# Editing a nanobody against a SnoaL-like protein

A methionine at the end of a helix lies in the middle of this site, between a glutamate and a phenylalanine. It belongs to the target, a SnoaL-like domain-containing protein from Pseudomonadota, of which the sequence below may be a single domain. All structures and binding effects described here were computed, and none was measured at the bench.

Target sequence: MTANLEALEQAYRRNGSLYARAMDANEPDLLDGVMTADAVIESPGAVMDGIAAIRACPGMLREMFQSTQHLVHNQTVEQLSDTEARGETYCTASHILPPSGEGQPYSALVWAIRYQDQLRLVDGVWKIAKRALVLDWTETRPVDFSGRQGA

Starting nanobody (VHH): QVQLQESGGGTVQPGGSLKLSCSAAPESFKDLLAAGWFRQAPGQEREFVAGILIYRRTTYYADSVKGRFTISRDNAMNAVYLQMNSVKAEDTAVYYCAAASLRRPSLRFENLDYWGQGTQVTVSS

The predicted pose of the binder on its target:
Amino acid sequence: MTANLEALEQAYRRNGSLYARAMDANEPDLLDGVMTADAVIESPGAVMDGIAAIRACPGMLREMFQSTQHLVHNQTVEQLSDTEARGETYCTASHILPPSGEGQPYSALVWAIRYQDQLRLVDGVWKIAKRALVLDWTETRPVDFSGRQGA
Amino acid sequence: QVQLQESGGGTVQPGGSLKLSCSAAPESFKDLLAAGWFRQAPGQEREFVAGILIYRRTTYYADSVKGRFTISRDNAMNAVYLQMNSVKAEDTAVYYCAAASLRRPSLRFENLDYWGQGTQVTVSS
């Protein structure tokens, strides 16, 4: 197996950034180039089966939170065959909640996440076929919120 | 670690009103993202009635109760309520309070983490 690991790493980095933008800016069309049509996302509370369910996620996040920010951190990726790879992405996802009562601050609900990914080469493009979300810890912080919604 | 307790069930005449309450112990709903009411009549599957996002206060209703039932929560987040107005015989069921944790990436009212034991509502003349 004579993979171009630099190209795979670049593709995986781009996928991570586009996924985060799709979620935070409510741009579900970006997910078509990131996820396979039959992709599955598994999380502790939900399984999203297929690209249609995954495309609904950005809108649902906008309903639940005033703002979100997915910061994509370190990644590792390994090619397993000519058409298959696996990767891991560390992510910090912040979700803004309005004040719990008068005189209380806004809160950021912060999830420390590892995405454990299976990738597949589809028509020359590396896409995520399965994403398992591992939630390592959570925290809630008081924040000053500028009132800015996602773009 | 969170226990939900329903109250306010009982017998009510058709066209009448009843208010259900749900409390969360040992704390409040501040550690919860969403809460809702579900109901189950004998021989039927449990069905969604109404839901609320705790912080955003956005509310959701099943078509069968829209315009008649109102879900709300108090300002201190100590309780979630279901105001049942213009009740019908078909509203007879056990009503369950349920909630989702802030610590899960669950969206809306799927796979709720916590469930109460239920309270009976009977609509009869």

Numbering runs sequentially along each chain, without an antibody numbering scheme. In the starting model, that methionine, target Met64, met all three of the nanobody's binding loops, CDR1, CDR2 and CDR3. Each step made replacements in the current lead, initially the starting nanobody, and was compared with it.

## Step 1: Ala34→Arg + Arg56→Lys + Arg103→Asn

Ala34 in CDR1 had no stable target contact. Arg56 in CDR2 hydrogen-bonded to the target backbone at Arg62 and Phe65, while Arg103 in CDR3 grazed target Trp111, Leu135 and Thr138. The replacements were predicted to be tolerated, ranking about level, and were not kept. Lys56 bonded to the target backbone at Arg62 and Glu63, Asn103 met target Leu135, and Arg34 found no partner. Gains and losses may have cancelled.

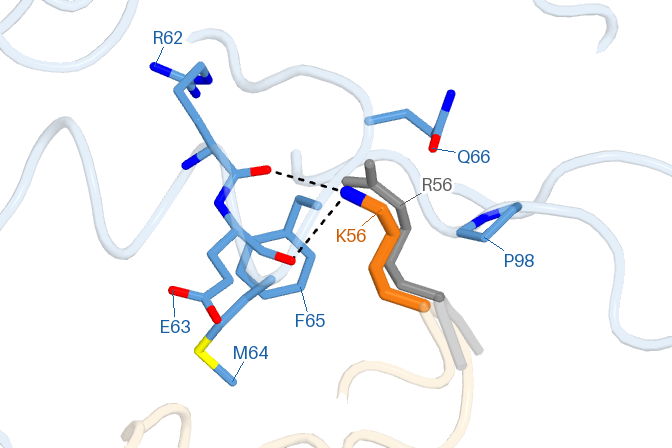
Arg56→Lys near target Arg62, Glu63 and Phe65, with the old side chain gray, the new one orange and target residues blue. Only one of the repeated predictions is pictured each time, with dashes for its possible hydrogen bonds; the text counts only contacts that most of the models share.

## Step 2: Tyr60→Gln

Tyr60 in CDR2 formed a hydrogen bond with target Glu63. The variant was a far poorer predicted binder, and no reliable pose emerged. Glutamine can also donate hydrogen bonds, but it probably lacked the reach and rigidity of the tyrosine ring.

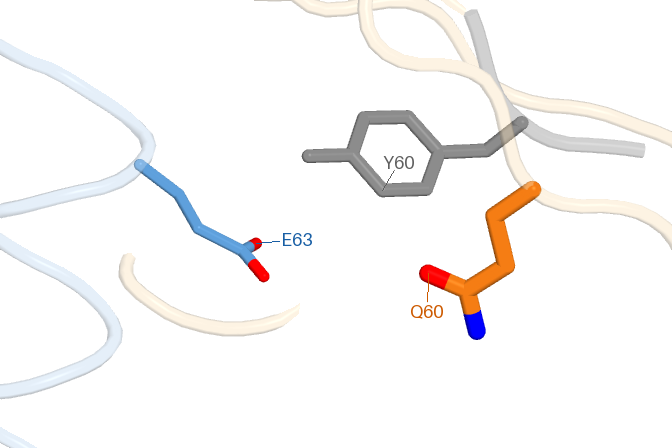
Tyr60→Gln beside target Glu63.

## Step 3: Leu102→Gly + Ser106→Lys

In CDR3, Leu102 rested against target Leu97 and Leu109, and Ser106 against target Gly45. This pair was predicted to be severely damaging, leaving the complex uncertain. Glycine may have loosened the loop, or lysine may have crowded a close approach to the target backbone.

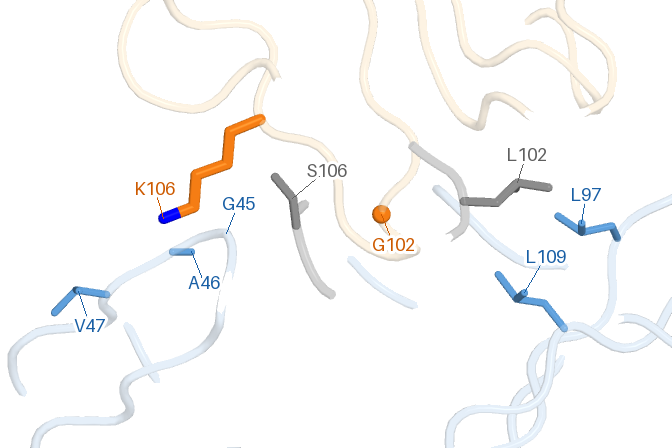
Leu102→Gly + Ser106→Lys with target Gly45, Leu97 and Leu109.

## Step 4: Arg104→Lys

Arg104 in CDR3 donated a hydrogen bond to the backbone of target Pro44. The replacement was predicted to impair binding. Lys104 held no lasting contact, and neighboring binder Pro105 lost touch with target Pro44 and Leu133. Since the charge was unchanged, arginine's length and broad guanidinium tip probably mattered.

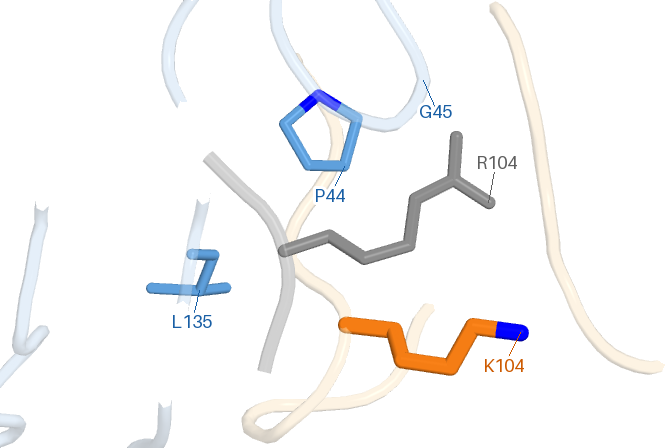
Arg104→Lys near target Pro44, Gly45 and Leu135.

## Step 5: Leu53→Asn + Leu102→Lys + Arg103→Asn

Leu53 in CDR2 lay against target Met64, Leu102 against target Leu97 and Leu109, and Arg103 only brushed the target's strands. The variant outperformed the start in silico and became the current lead. Asn53 retained the Met64 contact and bonded to the backbone of target Glu63, as did binder Thr58. Lys102 still touched target Leu109, and Asn103 bonded to target Thr138. The added hydrogen bonds plausibly helped, though no single replacement could be credited.

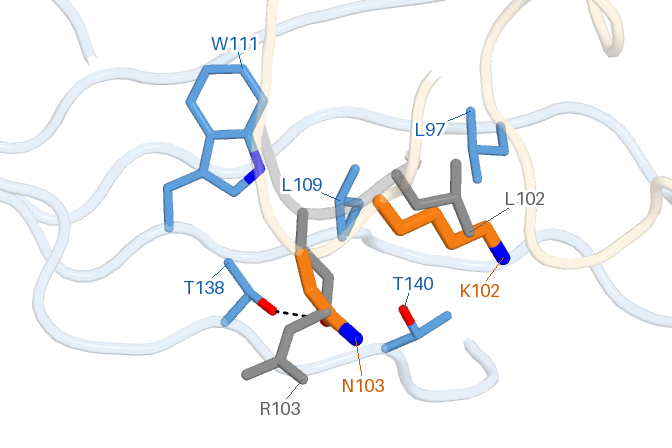
Leu102→Lys + Arg103→Asn with target Leu97, Leu109 and Thr138.

## Step 6: Asn53→Gly + Tyr55→Arg + Arg56→Lys

All three positions lay in CDR2. Asn53 and Arg56 bonded to the target backbone around Glu63, and Tyr55 covered target Leu97, Pro98 and Ser100. The design ranked far lower and could not be placed with confidence. Lys56 had been part of a tolerated set in step 1, so suspicion fell more on the loss of the asparagine or the aromatic ring.

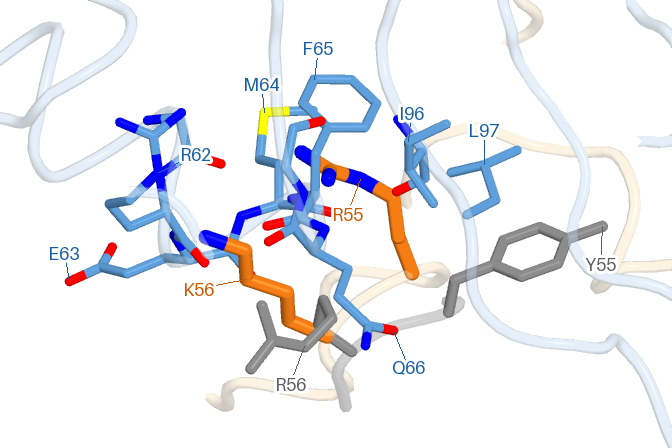
Arg56→Lys + Tyr55→Arg near target Arg62, Glu63, Phe65 and Leu97.

## Step 7: Arg56→Leu

Besides its backbone bonds to target Arg62 and Phe65, Arg56 touched target Glu63, Met64, Gln66 and Pro98. Leucine was predicted to impair binding severely, with no dependable pose. A helix end exposes carbonyl oxygens that suit a long, positively charged donor, and leucine probably left them unsatisfied.

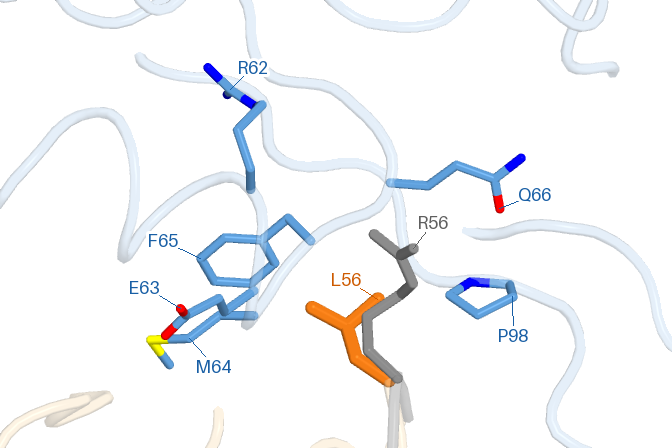
Arg56→Leu beside target Arg62, Phe65 and Pro98.

## Step 8: Arg56→Tyr + Leu107→Gln + Glu110→Leu

Arg56 held the target's helix end. In CDR3, Leu107 nestled among target Met48, Cys57, Met60 and Leu61, while Glu110 skimmed target Gly45 and Ala46. The variant underperformed badly in silico and adopted a different pose. Tyr56 now met target Met64, Phe65, His95 and Trp111, and neither Gln107 nor Leu110 kept a contact. Losing the backbone bonds and making a hydrophobic contact polar could both have contributed.

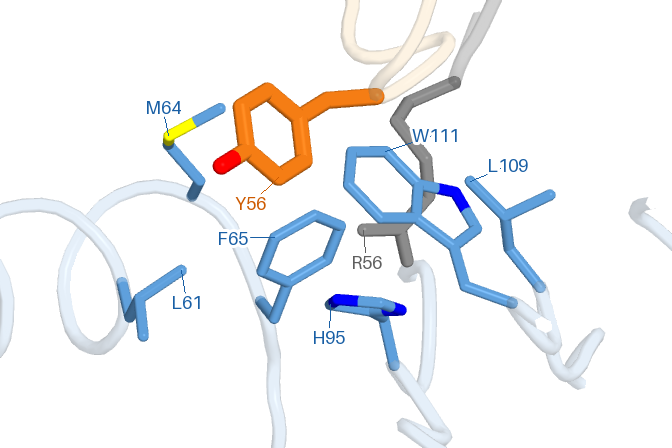
Arg56→Tyr with target Met64, Phe65, His95 and Trp111.

## Step 9: Lys102→Thr + Arg104→Phe + Arg108→Ser

Within CDR3, Lys102 touched target Leu109, Arg104 bonded to the backbone of target Pro44, and Arg108 lay along target Met48 and Met60. The set was predicted to be highly damaging and gave no trustworthy complex. Threonine and serine were perhaps too short to reach those surfaces, and phenylalanine has no side-chain donor.

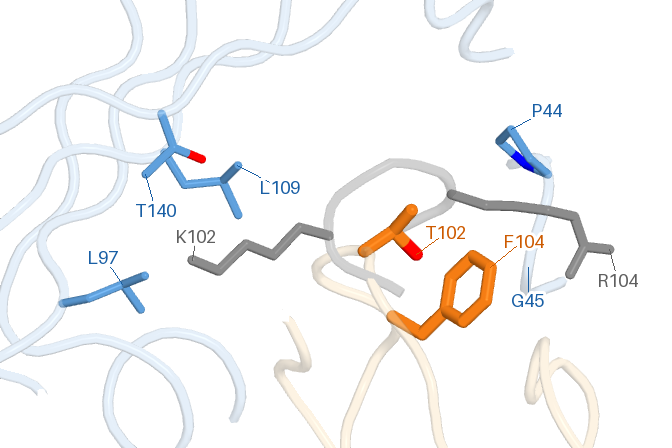
Lys102→Thr + Arg104→Phe near target Pro44, Gly45 and Leu109.

## Step 10: Lys102→His + Glu110→Thr

Lys102 leaned on target Leu109, and Glu110 made only glancing contact with target Gly45 and Ala46. The result was a much poorer predicted binder whose placement was uncertain. Histidine may have fitted less well than the aliphatic chains of leucine or lysine, although an effect of Thr110 on loop shape was also possible.

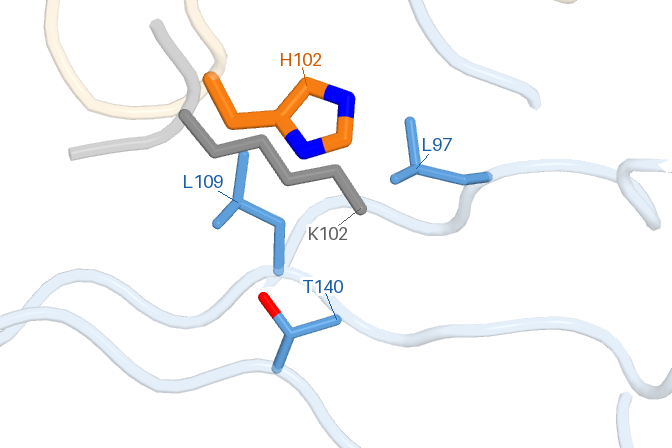
Lys102→His with target Leu97, Leu109 and Thr140.

## Step 11: Ala34→Arg

Ala34 in CDR1 still had no steady partner on the target. This replacement was predicted to be advantageous and was carried forward. Arg34 reached target Met64, and binder Arg104 gained contact with target Gly45. The longer side chain probably filled space beside the methionine. It had made no such contact in step 1, suggesting that its value depended on the surrounding residues.

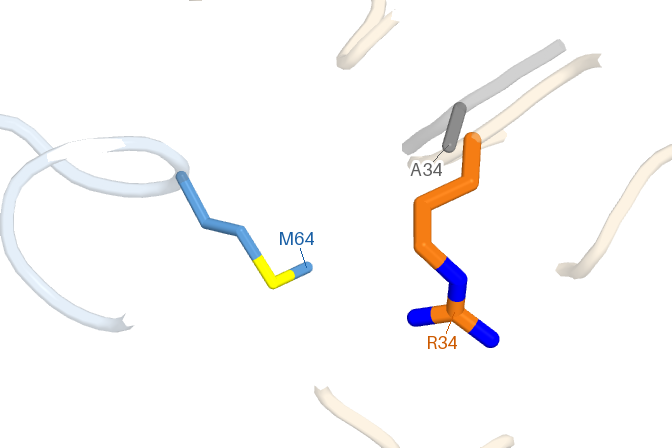
Ala34→Arg beside target Met64.

## Step 12: Tyr55→Thr + Asn111→Ile

Tyr55 spanned target Leu97, Pro98 and Ser100, and Asn111 in CDR3 touched target Gly45. The pair ranked far below the current lead, without a convincing pose. Threonine probably covered too little of the target loop, though the share due to Ile111 was unknown.

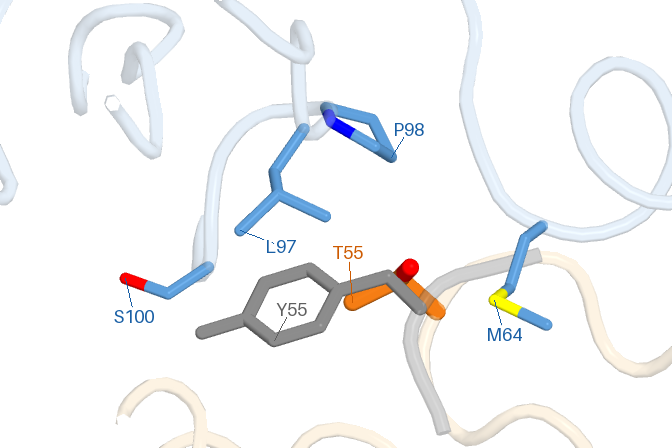
Tyr55→Thr near target Leu97, Pro98 and Ser100.

## Step 13: Tyr55→Asp

Here the ring lying on target Leu97, Pro98 and Ser100 was replaced alone. Aspartate was predicted to be very damaging. It made no stable contact, the pose shifted, and binder Lys30 and framework Met77 both left target Ser100. A short, charged side chain seemed ill suited to this largely nonpolar patch.

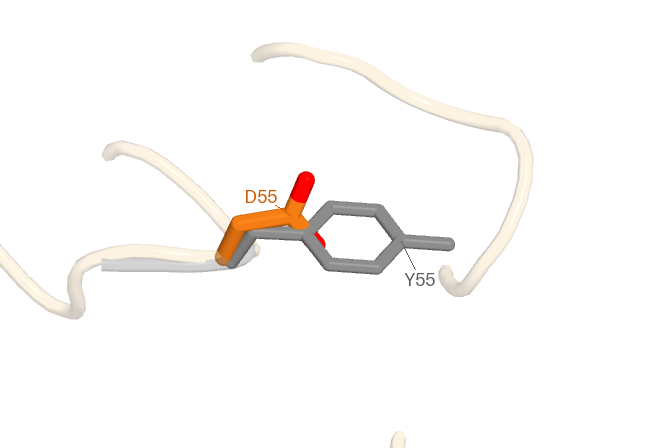
Tyr55→Asp, with no target residue close enough to be drawn.

## Step 14: Arg104→Glu + Arg108→Glu

Arg104 bonded to the backbone of target Pro44 and touched Gly45, while Arg108 rested on target Met48. The double charge reversal underperformed in silico. Glu104 only grazed target Pro44 and Trp111, and Glu108 lay on target Met60. Binder Pro105 and Ser106 lost their hydrogen bonds to target Ser43 and Gly45, respectively. Glutamate cannot donate to a carbonyl, which may have loosened this stretch of CDR3.

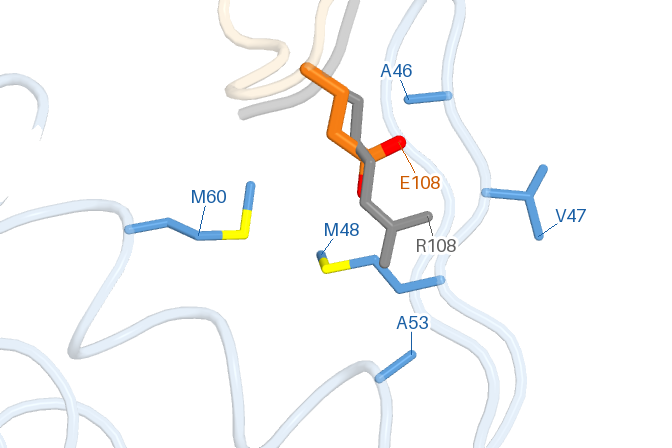
Arg108→Glu with target Met48 and Met60.

## Step 15: Leu33→Asp + Ser106→Asp

Leu33 in CDR1 sat against target Met64, Phe65 and Leu109, and Ser106 bonded to the backbone of target Gly45. Together the replacements were predicted to impair binding greatly, and no credible pose remained. Burying a carboxylate among hydrophobic residues or removing the serine hydroxyl could each have been costly.

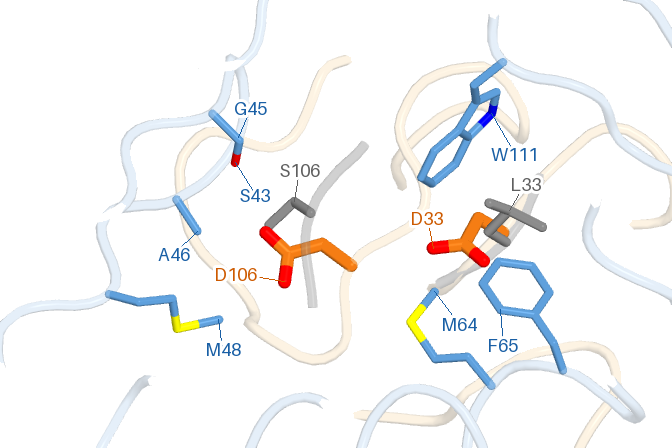
Leu33→Asp + Ser106→Asp near target Gly45, Met64 and Phe65.

## Step 16: Arg56→Lys + Asp113→Pro

Arg56 bonded to the target backbone at Arg62 and Phe65, whereas Asp113 in CDR3 had no regular contact. The variant was a better predicted binder and became the current lead. Lys56 kept the Arg62 bond and touched target Met64, Phe65 and Pro98, while Pro113 stayed clear of the target. Binder Asn103 and Arg104 lost their bonds to target Thr138 and Pro44, so the contacts did not explain the gain. Proline may have stiffened CDR3, but it was not tested alone.

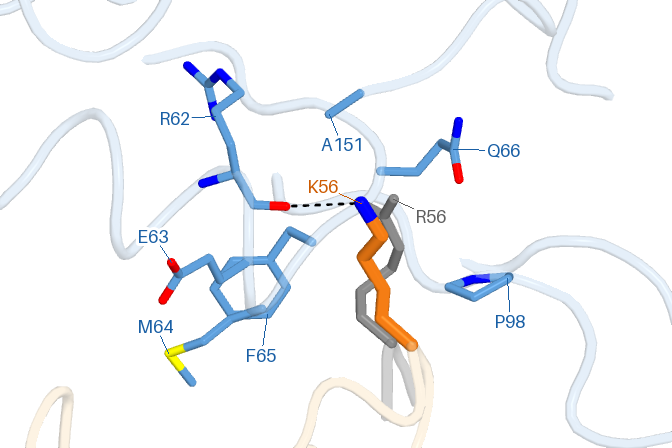
Arg56→Lys beside target Arg62, Met64, Phe65 and Pro98.

## Step 17: Tyr55→His + Tyr60→Ala

Tyr55 covered target Leu97, Pro98 and Ser100, and Tyr60 both bonded to and lay against target Glu63. This design ranked lower. His55 retained Leu97 and Pro98 but missed Ser100, Ala60 lost contact, and binder Asn111 gained a bond to the backbone of target Gly45. The smaller ring seemed a partial substitute for tyrosine. Why the drop was milder than with Gln60 in step 2 was unclear.

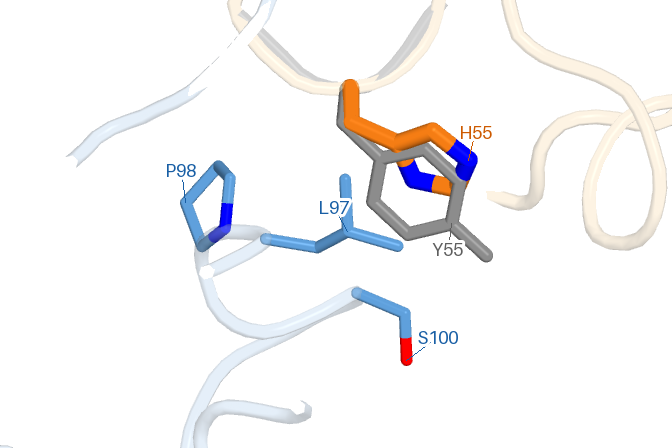
Tyr55→His with target Leu97, Pro98 and Ser100.

## Step 18: Lys56→Tyr + Arg108→Val + Asn111→His

Lys56 bonded to the backbone of target Arg62, Arg108 touched target Met48, and Asn111 touched target Gly45. The variant fell far short of the current lead in silico. Tyr56 met target Gln66 and Pro98 without the backbone bond, Val108 met target Ala46, and His111 remained on Gly45. The missing bond was a likely cause, consistent with step 7, although the other replacements may have contributed.

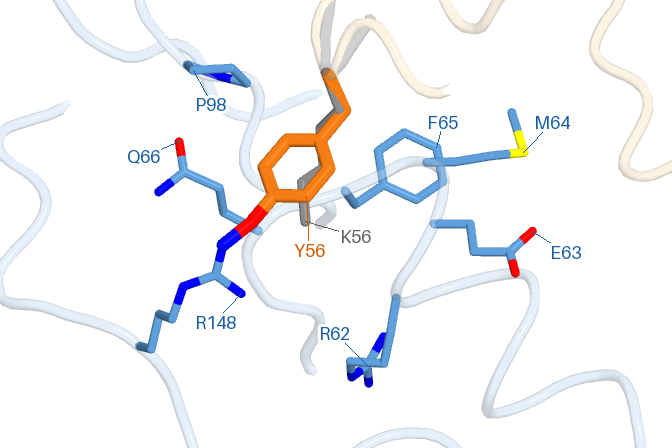
Lys56→Tyr near target Arg62, Gln66 and Pro98.

## The final design

The best design came from step 16 and carried Ala34→Arg + Leu53→Asn + Arg56→Lys + Leu102→Lys + Arg103→Asn + Asp113→Pro. It was a far better predicted binder than the start, with a confidently modelled interface.

Final sequence: QVQLQESGGGTVQPGGSLKLSCSAAPESFKDLLRAGWFRQAPGQEREFVAGINIYKRTTYYADSVKGRFTISRDNAMNAVYLQMNSVKAEDTAVYYCAAASKNRPSLRFENLPYWGQGTQVTVSS

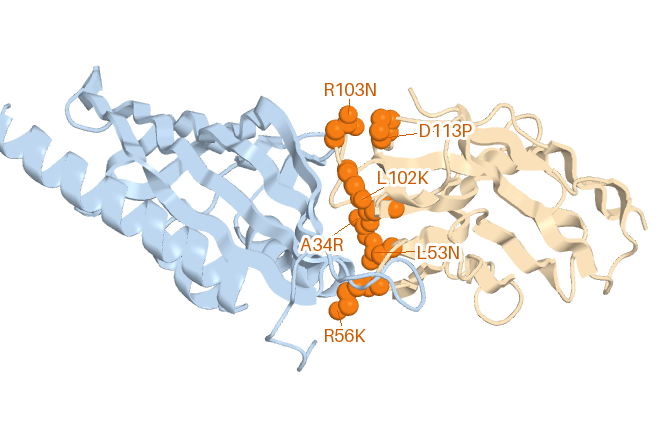
The whole final complex, with the target pale blue, the binder pale orange and side chains that differ from the start as orange spheres.

## What this target wants from a binder

The predictions favored surrounding target Met64 with close contacts while supplying hydrogen bonds to the helix end beside it. Binder Leu33 and Arg34 provided the packing, and Asn53, Thr58 and Tyr60 engaged target Glu63. Position 56 did best with arginine or lysine reaching the backbone of target Arg62. Across target Leu97, Pro98 and Ser100, the preferred side chain was the broad ring of binder Tyr55.

In CDR3, the models favored leucine or lysine at 102 against target Leu109, Pro105 against target Pro44 and Trp111, a small donor at 106 beside target Gly45, and Leu107 and Arg108 on target Met48. Most of this evidence came from combined replacements or retained contacts. Arginine was preferred over lysine at 104, although its backbone bond was absent from the final model.

The changes to avoid, on these predictions, were leucine at 56, aspartate at 55 and glutamine at 60, each very damaging alone. Tyrosine at 56 and new acidic residues at 33, 104, 106 or 108 appeared only in combinations, all of which ranked lower.